# Editing a nanobody against an ArsR family transcriptional regulator

The surface this nanobody covers is a patch of beta strands, bordered by loops and helices, on an ArsR family transcriptional regulator from Actinomycetes. It mixes hydrophobic and charged side chains with backbone groups available for hydrogen bonding.

Target sequence: MVDTFDALAHPARRALLDELRMGPRPAGELGASLDISREAVSKHLRLMAESGLLIVETQGRQRIYAINPDALAAVDTWLVPYRASWDQHLDALETEVARGRRDTDRLSSNRHPFSKGA

Starting nanobody sequence: EVQLLESGGGLVQAGDSLRLSCAASGRTSTISGMGWFRQAPGKEREFVAAISRLWGRTYYADSVKGRFTISRDNAKNTVYLQMNSLKPEDTAIYYCAAVVPFNPDRVSDPDEWDYWGQGTQVTVSS

Folding the sequences together gives this model.
Amino acid sequence: MVDTFDALAHPARRALLDELRMGPRPAGELGASLDISREAVSKHLRLMAESGLLIVETQGRQRIYAINPDALAAVDTWLVPYRASWDQHLDALETEVARGRRDTDRLSSNRHPFSKGA
Amino acid sequence: EVQLLESGGGLVQAGDSLRLSCAASGRTSTISGMGWFRQAPGKEREFVAAISRLWGRTYYADSVKGRFTISRDNAKNTVYLQMNSLKPEDTAIYYCAAVVPFNPDRVSDPDEWDYWGQGTQVTVSS
């Protein structure tokens, strides 16, 4: 059984996913820009549907594929703890950089604290 | 591996309403259509209604059109069959079914459906 991460690992399947960002497409309209056979495109699409990454429906002689938003939500959920930790680390670094810049400016302003008037 | 569990069957009088539910569990992300079939004693399993996941389109057997309504709750992976104006002829075991891929041209063929529930009995007395 192929899972969503396995389905996303192949560059051709990520390209097919990109083509589906704007909505459902018939299989025959997909993968024209890829340097692989139509048979290989069809095999990728079937694998992506078997993983749950895509929804497939037959309309007449055509197979229509669309992104399964539930599958992408699972990937988003998996990423949440990594992104949250990353954002916290970047926010902390940005704060330290701003704090250091202010301290440097204060030291420069105070470099000659006794040179007044005269 | 998809499991389907029907509920809501029972004994009612002609003219009554009844609502069936079908909860899907397991690898539900692959399902592209769900529907209902029914089987009366001594008869073949007969299409009742279906709903596609991609478009949300609904399909009905002529014998139930206007009386039954299929709907889907995406958040719960649950499909409902609202049965109004029930007749004794509606008496049957009602089966939930699921399919990959959904094909509206072949929706009435039981052999096109991949997963089936255990069935729930609906009995309509006169």

All structures and binding changes described here are computational predictions, unconfirmed by measurement. Residues are numbered sequentially along each chain, not by an antibody scheme. Each candidate is made by editing the incumbent, the best nanobody so far, and is compared with it.

## Phenylalanine 102 to leucine

Binder Phe102, in CDR3, rests against target Glu57 and forms a backbone-to-backbone hydrogen bond with target Thr58. What happens with leucine here?

Result: Predicted affinity is much lower, and the starting design remains the incumbent. No reliable bound arrangement emerges. Leucine is hydrophobic too, so the broad, flat ring may be what matters.

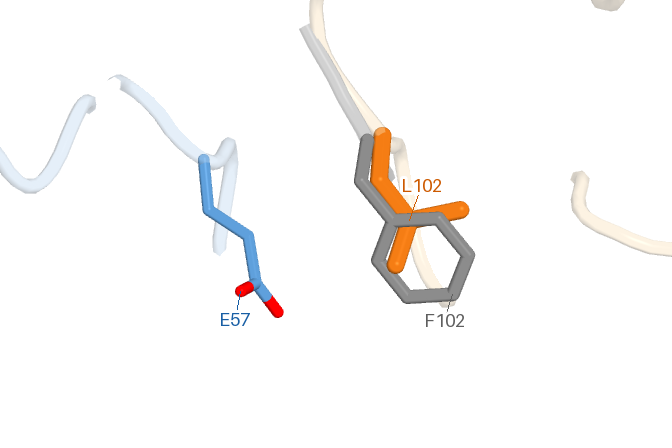
Phenylalanine 102 to leucine, with the old side chain in gray, the new one in orange and target Glu57 in blue. Dashes in these pictures mark polar contacts in a single prediction; the discussion ignores those that don't recur across predictions.

## Valine 100 to tyrosine, proline 101 to phenylalanine and asparagine 103 to histidine

In CDR3, Val100 grazes target Val56, Pro101 packs against it, and Asn103 lies on target Thr58. How do three aromatic replacements fare?

Result: This candidate is expected to be a far weaker binder and is dropped. It cannot be placed confidently on the target. The added bulk may crowd the strand, though no single edit can be blamed.

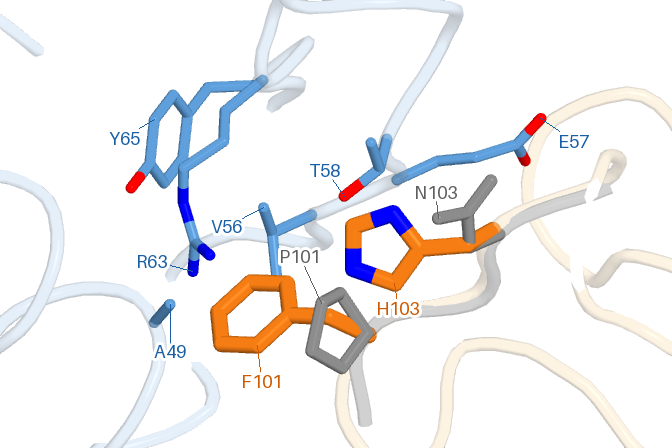
Proline 101 to phenylalanine and asparagine 103 to histidine, overlaid on the earlier design's pose near target Val56, Glu57 and Thr58.

## Arginine 27 to histidine

Arg27, in CDR1, leans on target Met1 and hydrogen-bonds to the backbone of target Glu50. What does histidine do in its place?

Result: The edit is predicted to be tolerated, without displacing the incumbent. His27 only brushes Met1 and loses the hydrogen bond, suggesting that these contacts contribute little.

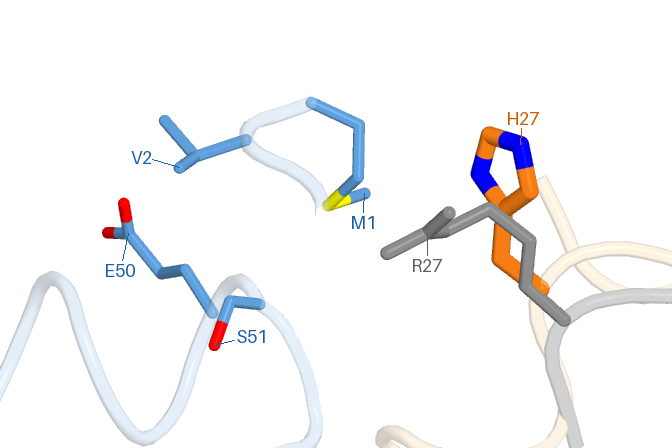
Arginine 27 to histidine beside target Met1, Val2, Glu50 and Ser51.

## Serine 29 to glutamine

Ser29, in CDR1, hydrogen-bonds through its backbone to target Asn68. How does the longer glutamine compare?

Result: Predicted affinity is about the same, so serine stays. Gln29 keeps the bond and adds packing against target Gly52, a contact that apparently offers little.

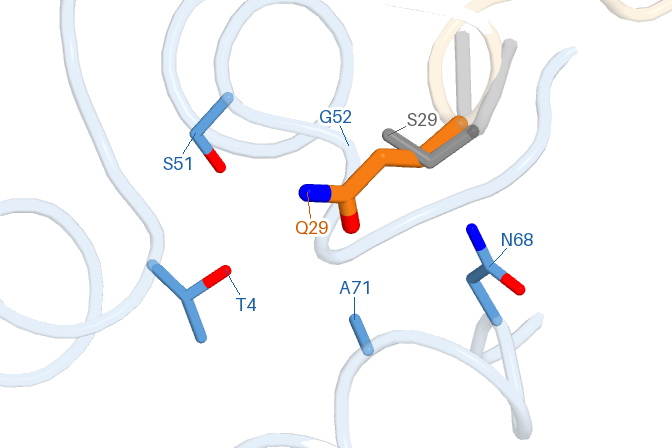
Serine 29 to glutamine near target Gly52, Asn68 and Ala71.

## Phenylalanine 102 to histidine

Binder Phe102 covers target Glu57 and pairs with the backbone of target Thr58. What follows when its ring is exchanged for histidine's?

Result: The exchange is predicted to be severely damaging and is discarded. No dependable complex is modelled. Histidine is smaller and more polar, so aromatic character alone seems insufficient here.

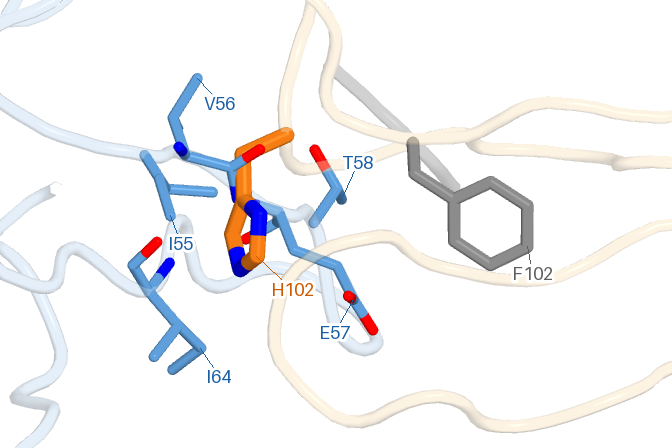
Phenylalanine 102 to histidine, overlaid on the earlier design's pose near target Glu57, Thr58 and Ile64.

## Leucine 54 to glutamine, phenylalanine 102 to histidine and proline 104 to leucine

Leu54, in CDR2, sits against target Pro24 and Ile64. In CDR3, Phe102 engages target Glu57 and Thr58, which Pro104 touches lightly. What comes of editing all three?

Result: Predicted affinity falls far below the incumbent's, and the edits are left behind. The binding geometry is uncertain. His102 was damaging alone and could explain the loss, leaving the other two edits unjudged.

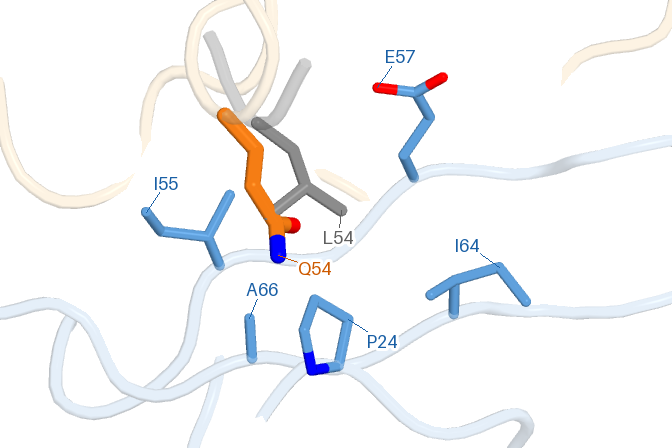
Leucine 54 to glutamine, overlaid on the earlier design's pose near target Pro24, Ile55 and Ile64.

## Leucine 54 to glycine, asparagine 103 to serine and aspartate 105 to glutamate

Binder Leu54 meets target Pro24 and Ile64, while in CDR3 Asn103 rests on target Thr58 and Asp105 skims target Gly60. How does this combination fare?

Result: A much weaker binder is expected, and the incumbent stands. The candidate finds no convincing placement. Glycine removes a hydrophobic side chain and may loosen CDR2, but its effect cannot be separated from the others.

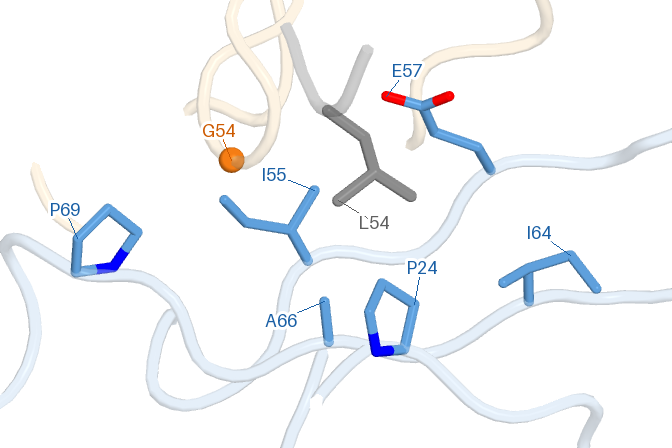
Leucine 54 to glycine near target Pro24, Ile55 and Ile64.

## Serine 29 to leucine

Binder Ser29 holds target Asn68 through a backbone hydrogen bond. What happens when its small polar side chain becomes leucine?

Result: Predicted affinity is higher, and this candidate becomes the incumbent. Leu29 keeps the bond and packs against target Asp70 and Ala71. Covering this helical patch with a nonpolar side chain probably supplies the gain. Elsewhere, binder Arg27 gains a hydrogen bond to the backbone of target Val2, binder Arg53 loses one to target Asn68, and binder Leu54 stops packing against target Ile64.

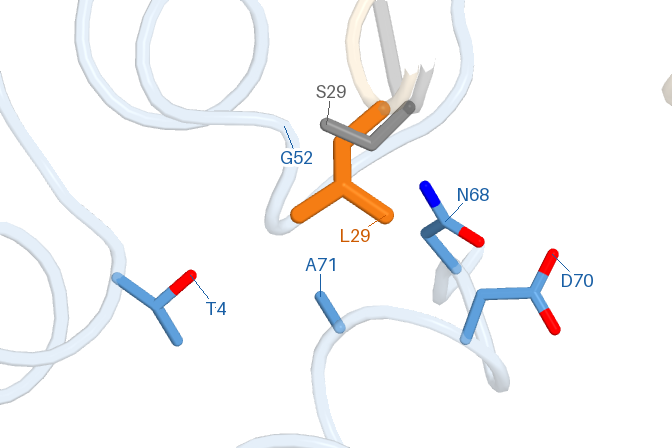
Serine 29 to leucine near target Asn68, Asp70 and Ala71.

## Threonine 30 to isoleucine

Thr30, in CDR1, makes glancing contact with target Ala49, Glu50 and Gly52. What does isoleucine change?

Result: The edit is predicted to be advantageous and joins Leu29 in the incumbent. Ile30 touches the same residues and target Ser51, all lightly, while binder Arg27 loses its bond to target Val2. Greater hydrophobicity may help, but the contacts do not clearly explain the gain.

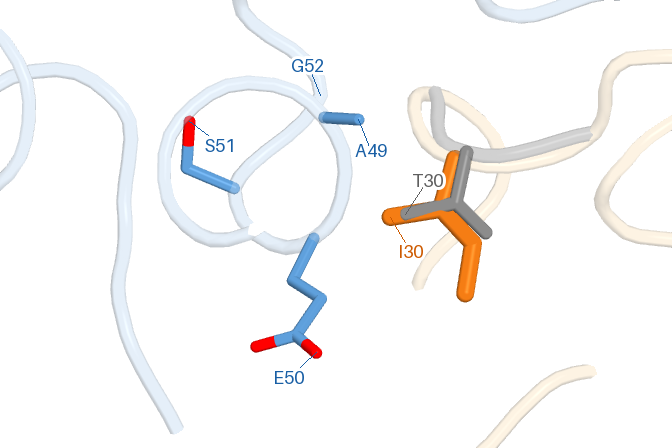
Threonine 30 to isoleucine beside target Ala49, Glu50, Ser51 and Gly52.

## Arginine 53 to asparagine

Arg53, in CDR2, lies against target Ile55 and forms a salt bridge with target Asp70. How does asparagine compare?

Result: This candidate is expected to be a much weaker binder, so arginine stays. Asn53 makes no lasting target contact, although binder Leu54 regains target Ile64. The short, neutral side chain probably lacks both the reach for Ile55 and the charge for Asp70.

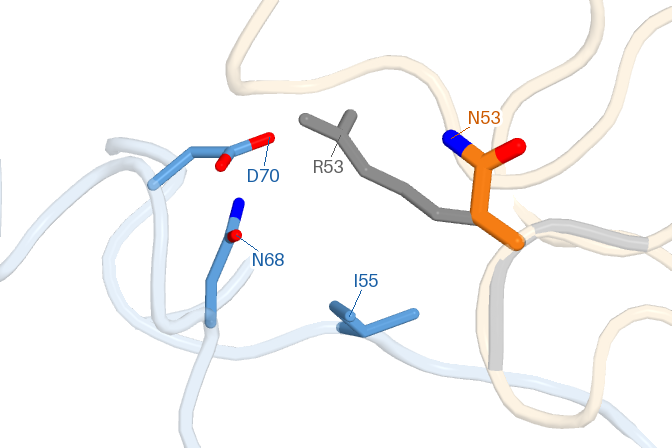
Arginine 53 to asparagine near target Ile55, Asn68 and Asp70.

## Proline 101 to glutamate

Binder Pro101 packs against target Val56. What is the effect of a flexible, negatively charged glutamate?

Result: Predicted affinity is essentially unchanged, and the incumbent holds. Glu101 retains the packing, hydrogen-bonds to target Thr58 and forms a salt bridge with target Arg63. The costs of stripping water from a charge and losing proline's rigidity may offset these additions.

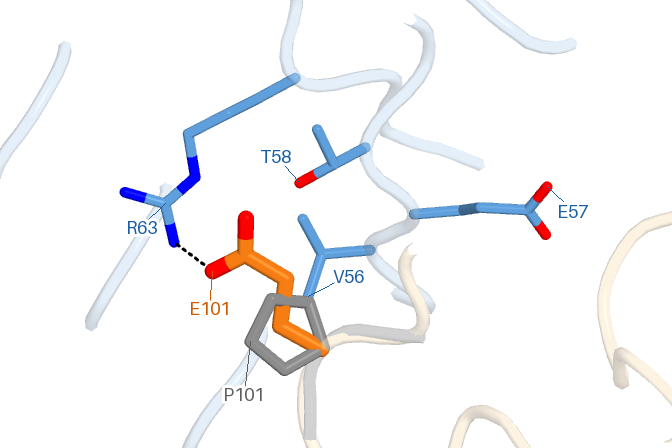
Proline 101 to glutamate near target Val56, Thr58 and Arg63.

## Leucine 29 to isoleucine, serine 52 to tyrosine and arginine 53 to asparagine

Binder Leu29 contacts target Asn68, Asp70 and Ala71. In CDR2, Ser52 grazes target Glu57, and Arg53 engages target Ile55 and Asp70. What do the three edits do together?

Result: The set is predicted to be highly damaging and is not kept. No trustworthy bound structure emerges. Asn53 could account for the loss, given its effect alone, so little is learned about Ile29 or Tyr52.

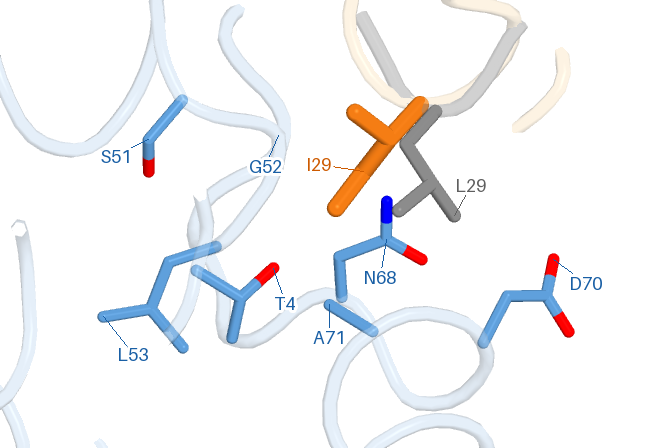
Leucine 29 to isoleucine, overlaid on the earlier design's pose near target Asn68, Asp70 and Ala71.

## Phenylalanine 102 to valine

Binder Phe102 still lies on target Glu57 and bonds to the backbone of target Thr58. How does valine, a residue common in strands, fare?

Result: Predicted affinity is far lower, and phenylalanine is retained. Val102 preserves both interactions, and binder Leu54 regains target Ile64, so the contacts do not explain the loss. Taken with leucine and histidine, valine suggests a need for a large, nonpolar ring.

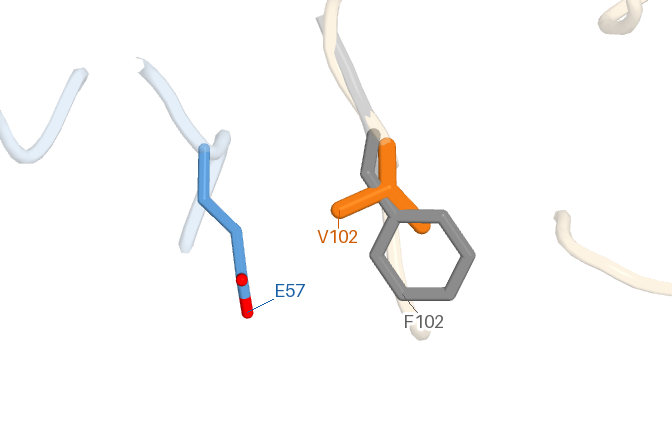
Phenylalanine 102 to valine beside target Glu57.

## Serine 32 to asparagine, proline 101 to glutamate and proline 104 to valine

Ser32, in CDR1, hydrogen-bonds to the backbone of target Val56. Binder Pro101 rests on that valine, and binder Pro104 now packs against target Glu57. What follows from replacing all three?

Result: The candidate is expected to be a stronger binder, and all three edits enter the incumbent. Asn32 trades the hydrogen bond for packing against target Ile55, and Glu101 trades Val56 for a salt bridge with target Arg63. Val104 stays on Glu57 and adds a backbone-to-backbone hydrogen bond with target Thr58. Binder Asp105 now bonds to the backbone of target Gly60, binder Leu54 regains target Ile64, and Trp55 in CDR2 loses its packing against target Glu57 and Gln59.

Unlike proline, valine has a backbone NH to donate, which may extend CDR3's pairing with the target strand. Glu101 alone was neutral, however, and the other two edits are untested singly, so the credit belongs to the set.

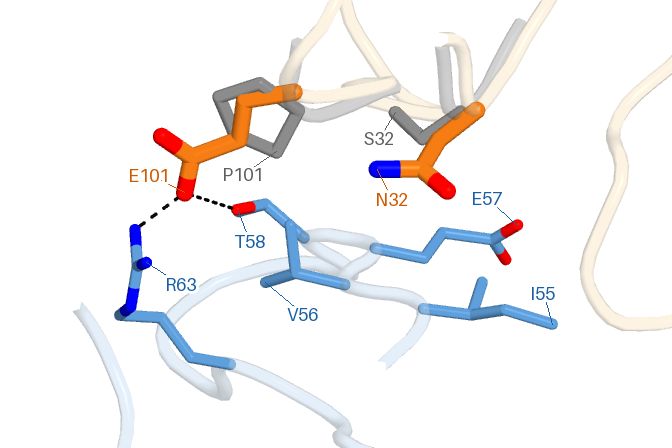
Proline 101 to glutamate and serine 32 to asparagine near target Ile55, Val56 and Arg63.

## Aspartate 111 to serine

Asp111, in CDR3, has no persistent contact with the target. What happens when serine removes its charge?

Result: The edit is predicted to be tolerated but is not adopted. Ser111 also stays clear of the target, which probably explains the lack of change.

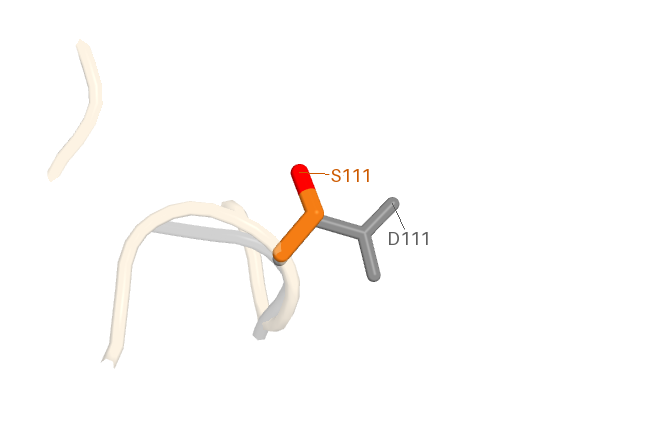
Aspartate 111 to serine, with no target residue close enough to draw.

## Leucine 29 to serine, glycine 33 to proline and valine 100 to phenylalanine

Binder Leu29 bonds to target Asn68 and covers target Asp70 and Ala71. Gly33, in CDR1, makes no stable target contact, and binder Val100 brushes target Val56. How does this trio fare?

Result: Predicted affinity is much lower, leaving the incumbent in place. Ser29 keeps only the backbone bond, Pro33 makes no lasting contact, and Phe100 packs against target Ala49 and Glu50. Target Val56 gains a backbone hydrogen bond from binder Asn32 and packing from binder Glu101. Lost leucine packing or loop strain may outweigh these additions.

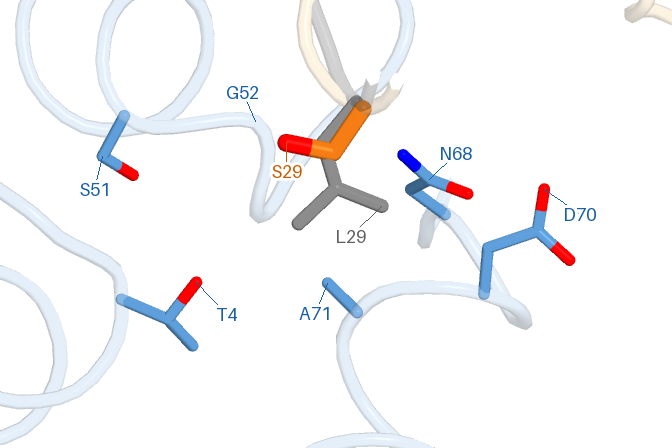
Leucine 29 to serine near target Asn68, Asp70 and Ala71.

## Leucine 29 to serine

Binder Leu29 lies on target Asp70 and Ala71, its backbone bonded to target Asn68. What does serine do as the only edit?

Result: A weaker binder is expected, so leucine stays. The hydrogen bond survives but the packing disappears, supporting its proposed value. The decline is smaller than with Pro33 and Phe100 included, suggesting that one or both did further harm.

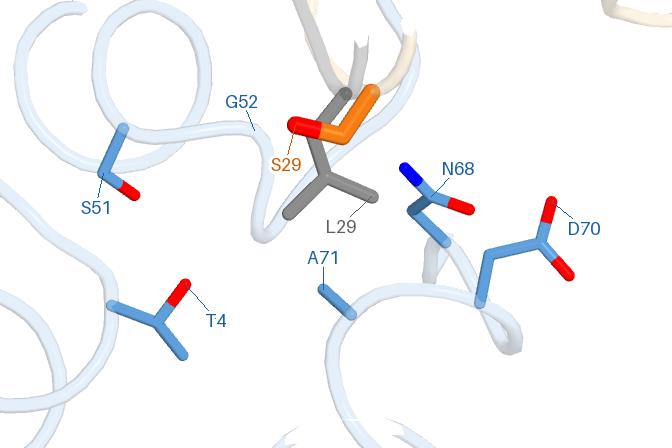
Leucine 29 to serine beside target Gly52, Asn68, Asp70 and Ala71.

## Valine 107 to proline

Val107, in CDR3, makes no sustained contact with the target. What is the effect of a backbone-constraining proline?

Result: Predicted affinity stays about level, and the incumbent is kept. Pro107 likewise sits off the interface, while binder Leu54 loses its packing against target Ile64. The loop seems to accommodate proline without benefiting from it.

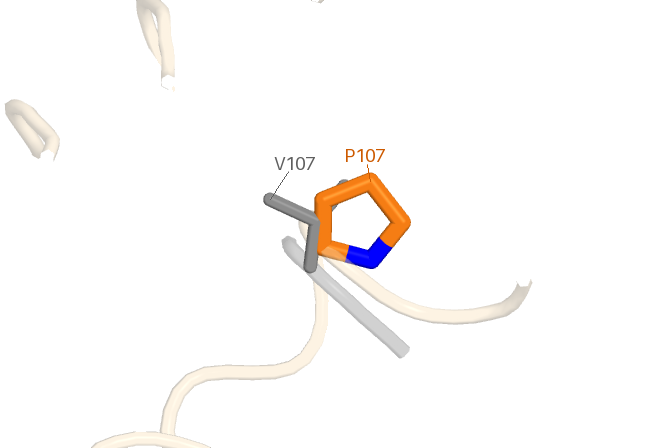
Valine 107 to proline, with no target residue near enough to show.

## Which design comes out best?

The best design carries serine 29 to leucine, threonine 30 to isoleucine, serine 32 to asparagine, proline 101 to glutamate and proline 104 to valine. Its predicted affinity is far higher than the starting design's, and its interface is modelled with confidence.

Final nanobody sequence: EVQLLESGGGLVQAGDSLRLSCAASGRTLIINGMGWFRQAPGKEREFVAAISRLWGRTYYADSVKGRFTISRDNAKNTVYLQMNSLKPEDTAIYYCAAVVEFNVDRVSDPDEWDYWGQGTQVTVSS

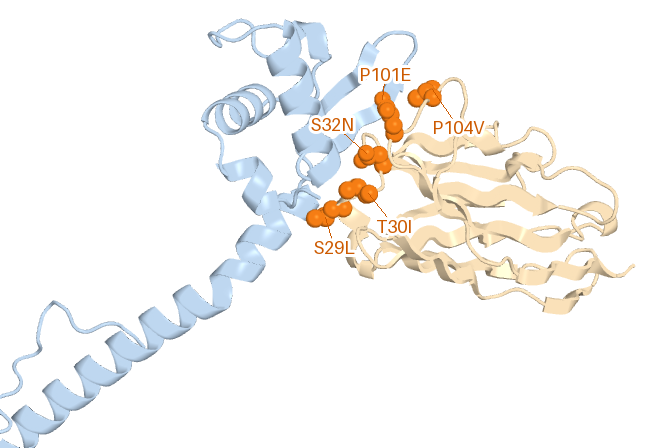
The whole final complex, with the target in pale blue, the binder in pale orange and side chains that differ from the start as orange spheres.

## What does this target want from a binder?

The predictions favor a CDR3 that runs along the target strand, with binder Phe102 and Val104 packing against target Glu57 and pairing with the backbone of target Thr58. Around them, binder Glu101 offers a negative charge to target Arg63, binder Asn103 rests on Thr58, and binder Asp105 bonds to target Gly60. Glu101 and Val104 are favored as a set with binder Asn32, which lies on target Ile55.

In CDR1, the predictions favor hydrophobic side chains: leucine at 29 to cover target Asp70 and Ala71, and isoleucine at 30. In CDR2, they favor the long, positive Arg53, which spans target Ile55 and Asp70. Binder Leu54 and Trp55 cover the nonpolar target residues Pro24 and Ile64, though neither binder position was edited alone.

The clearest things to avoid are a smaller or more polar residue in place of binder Phe102, a short neutral one in place of Arg53, and a return to serine at 29. Bulky aromatics at binder position 100 appear only in damaging combinations and deserve caution. Extra contacts alone do not ensure higher predicted affinity.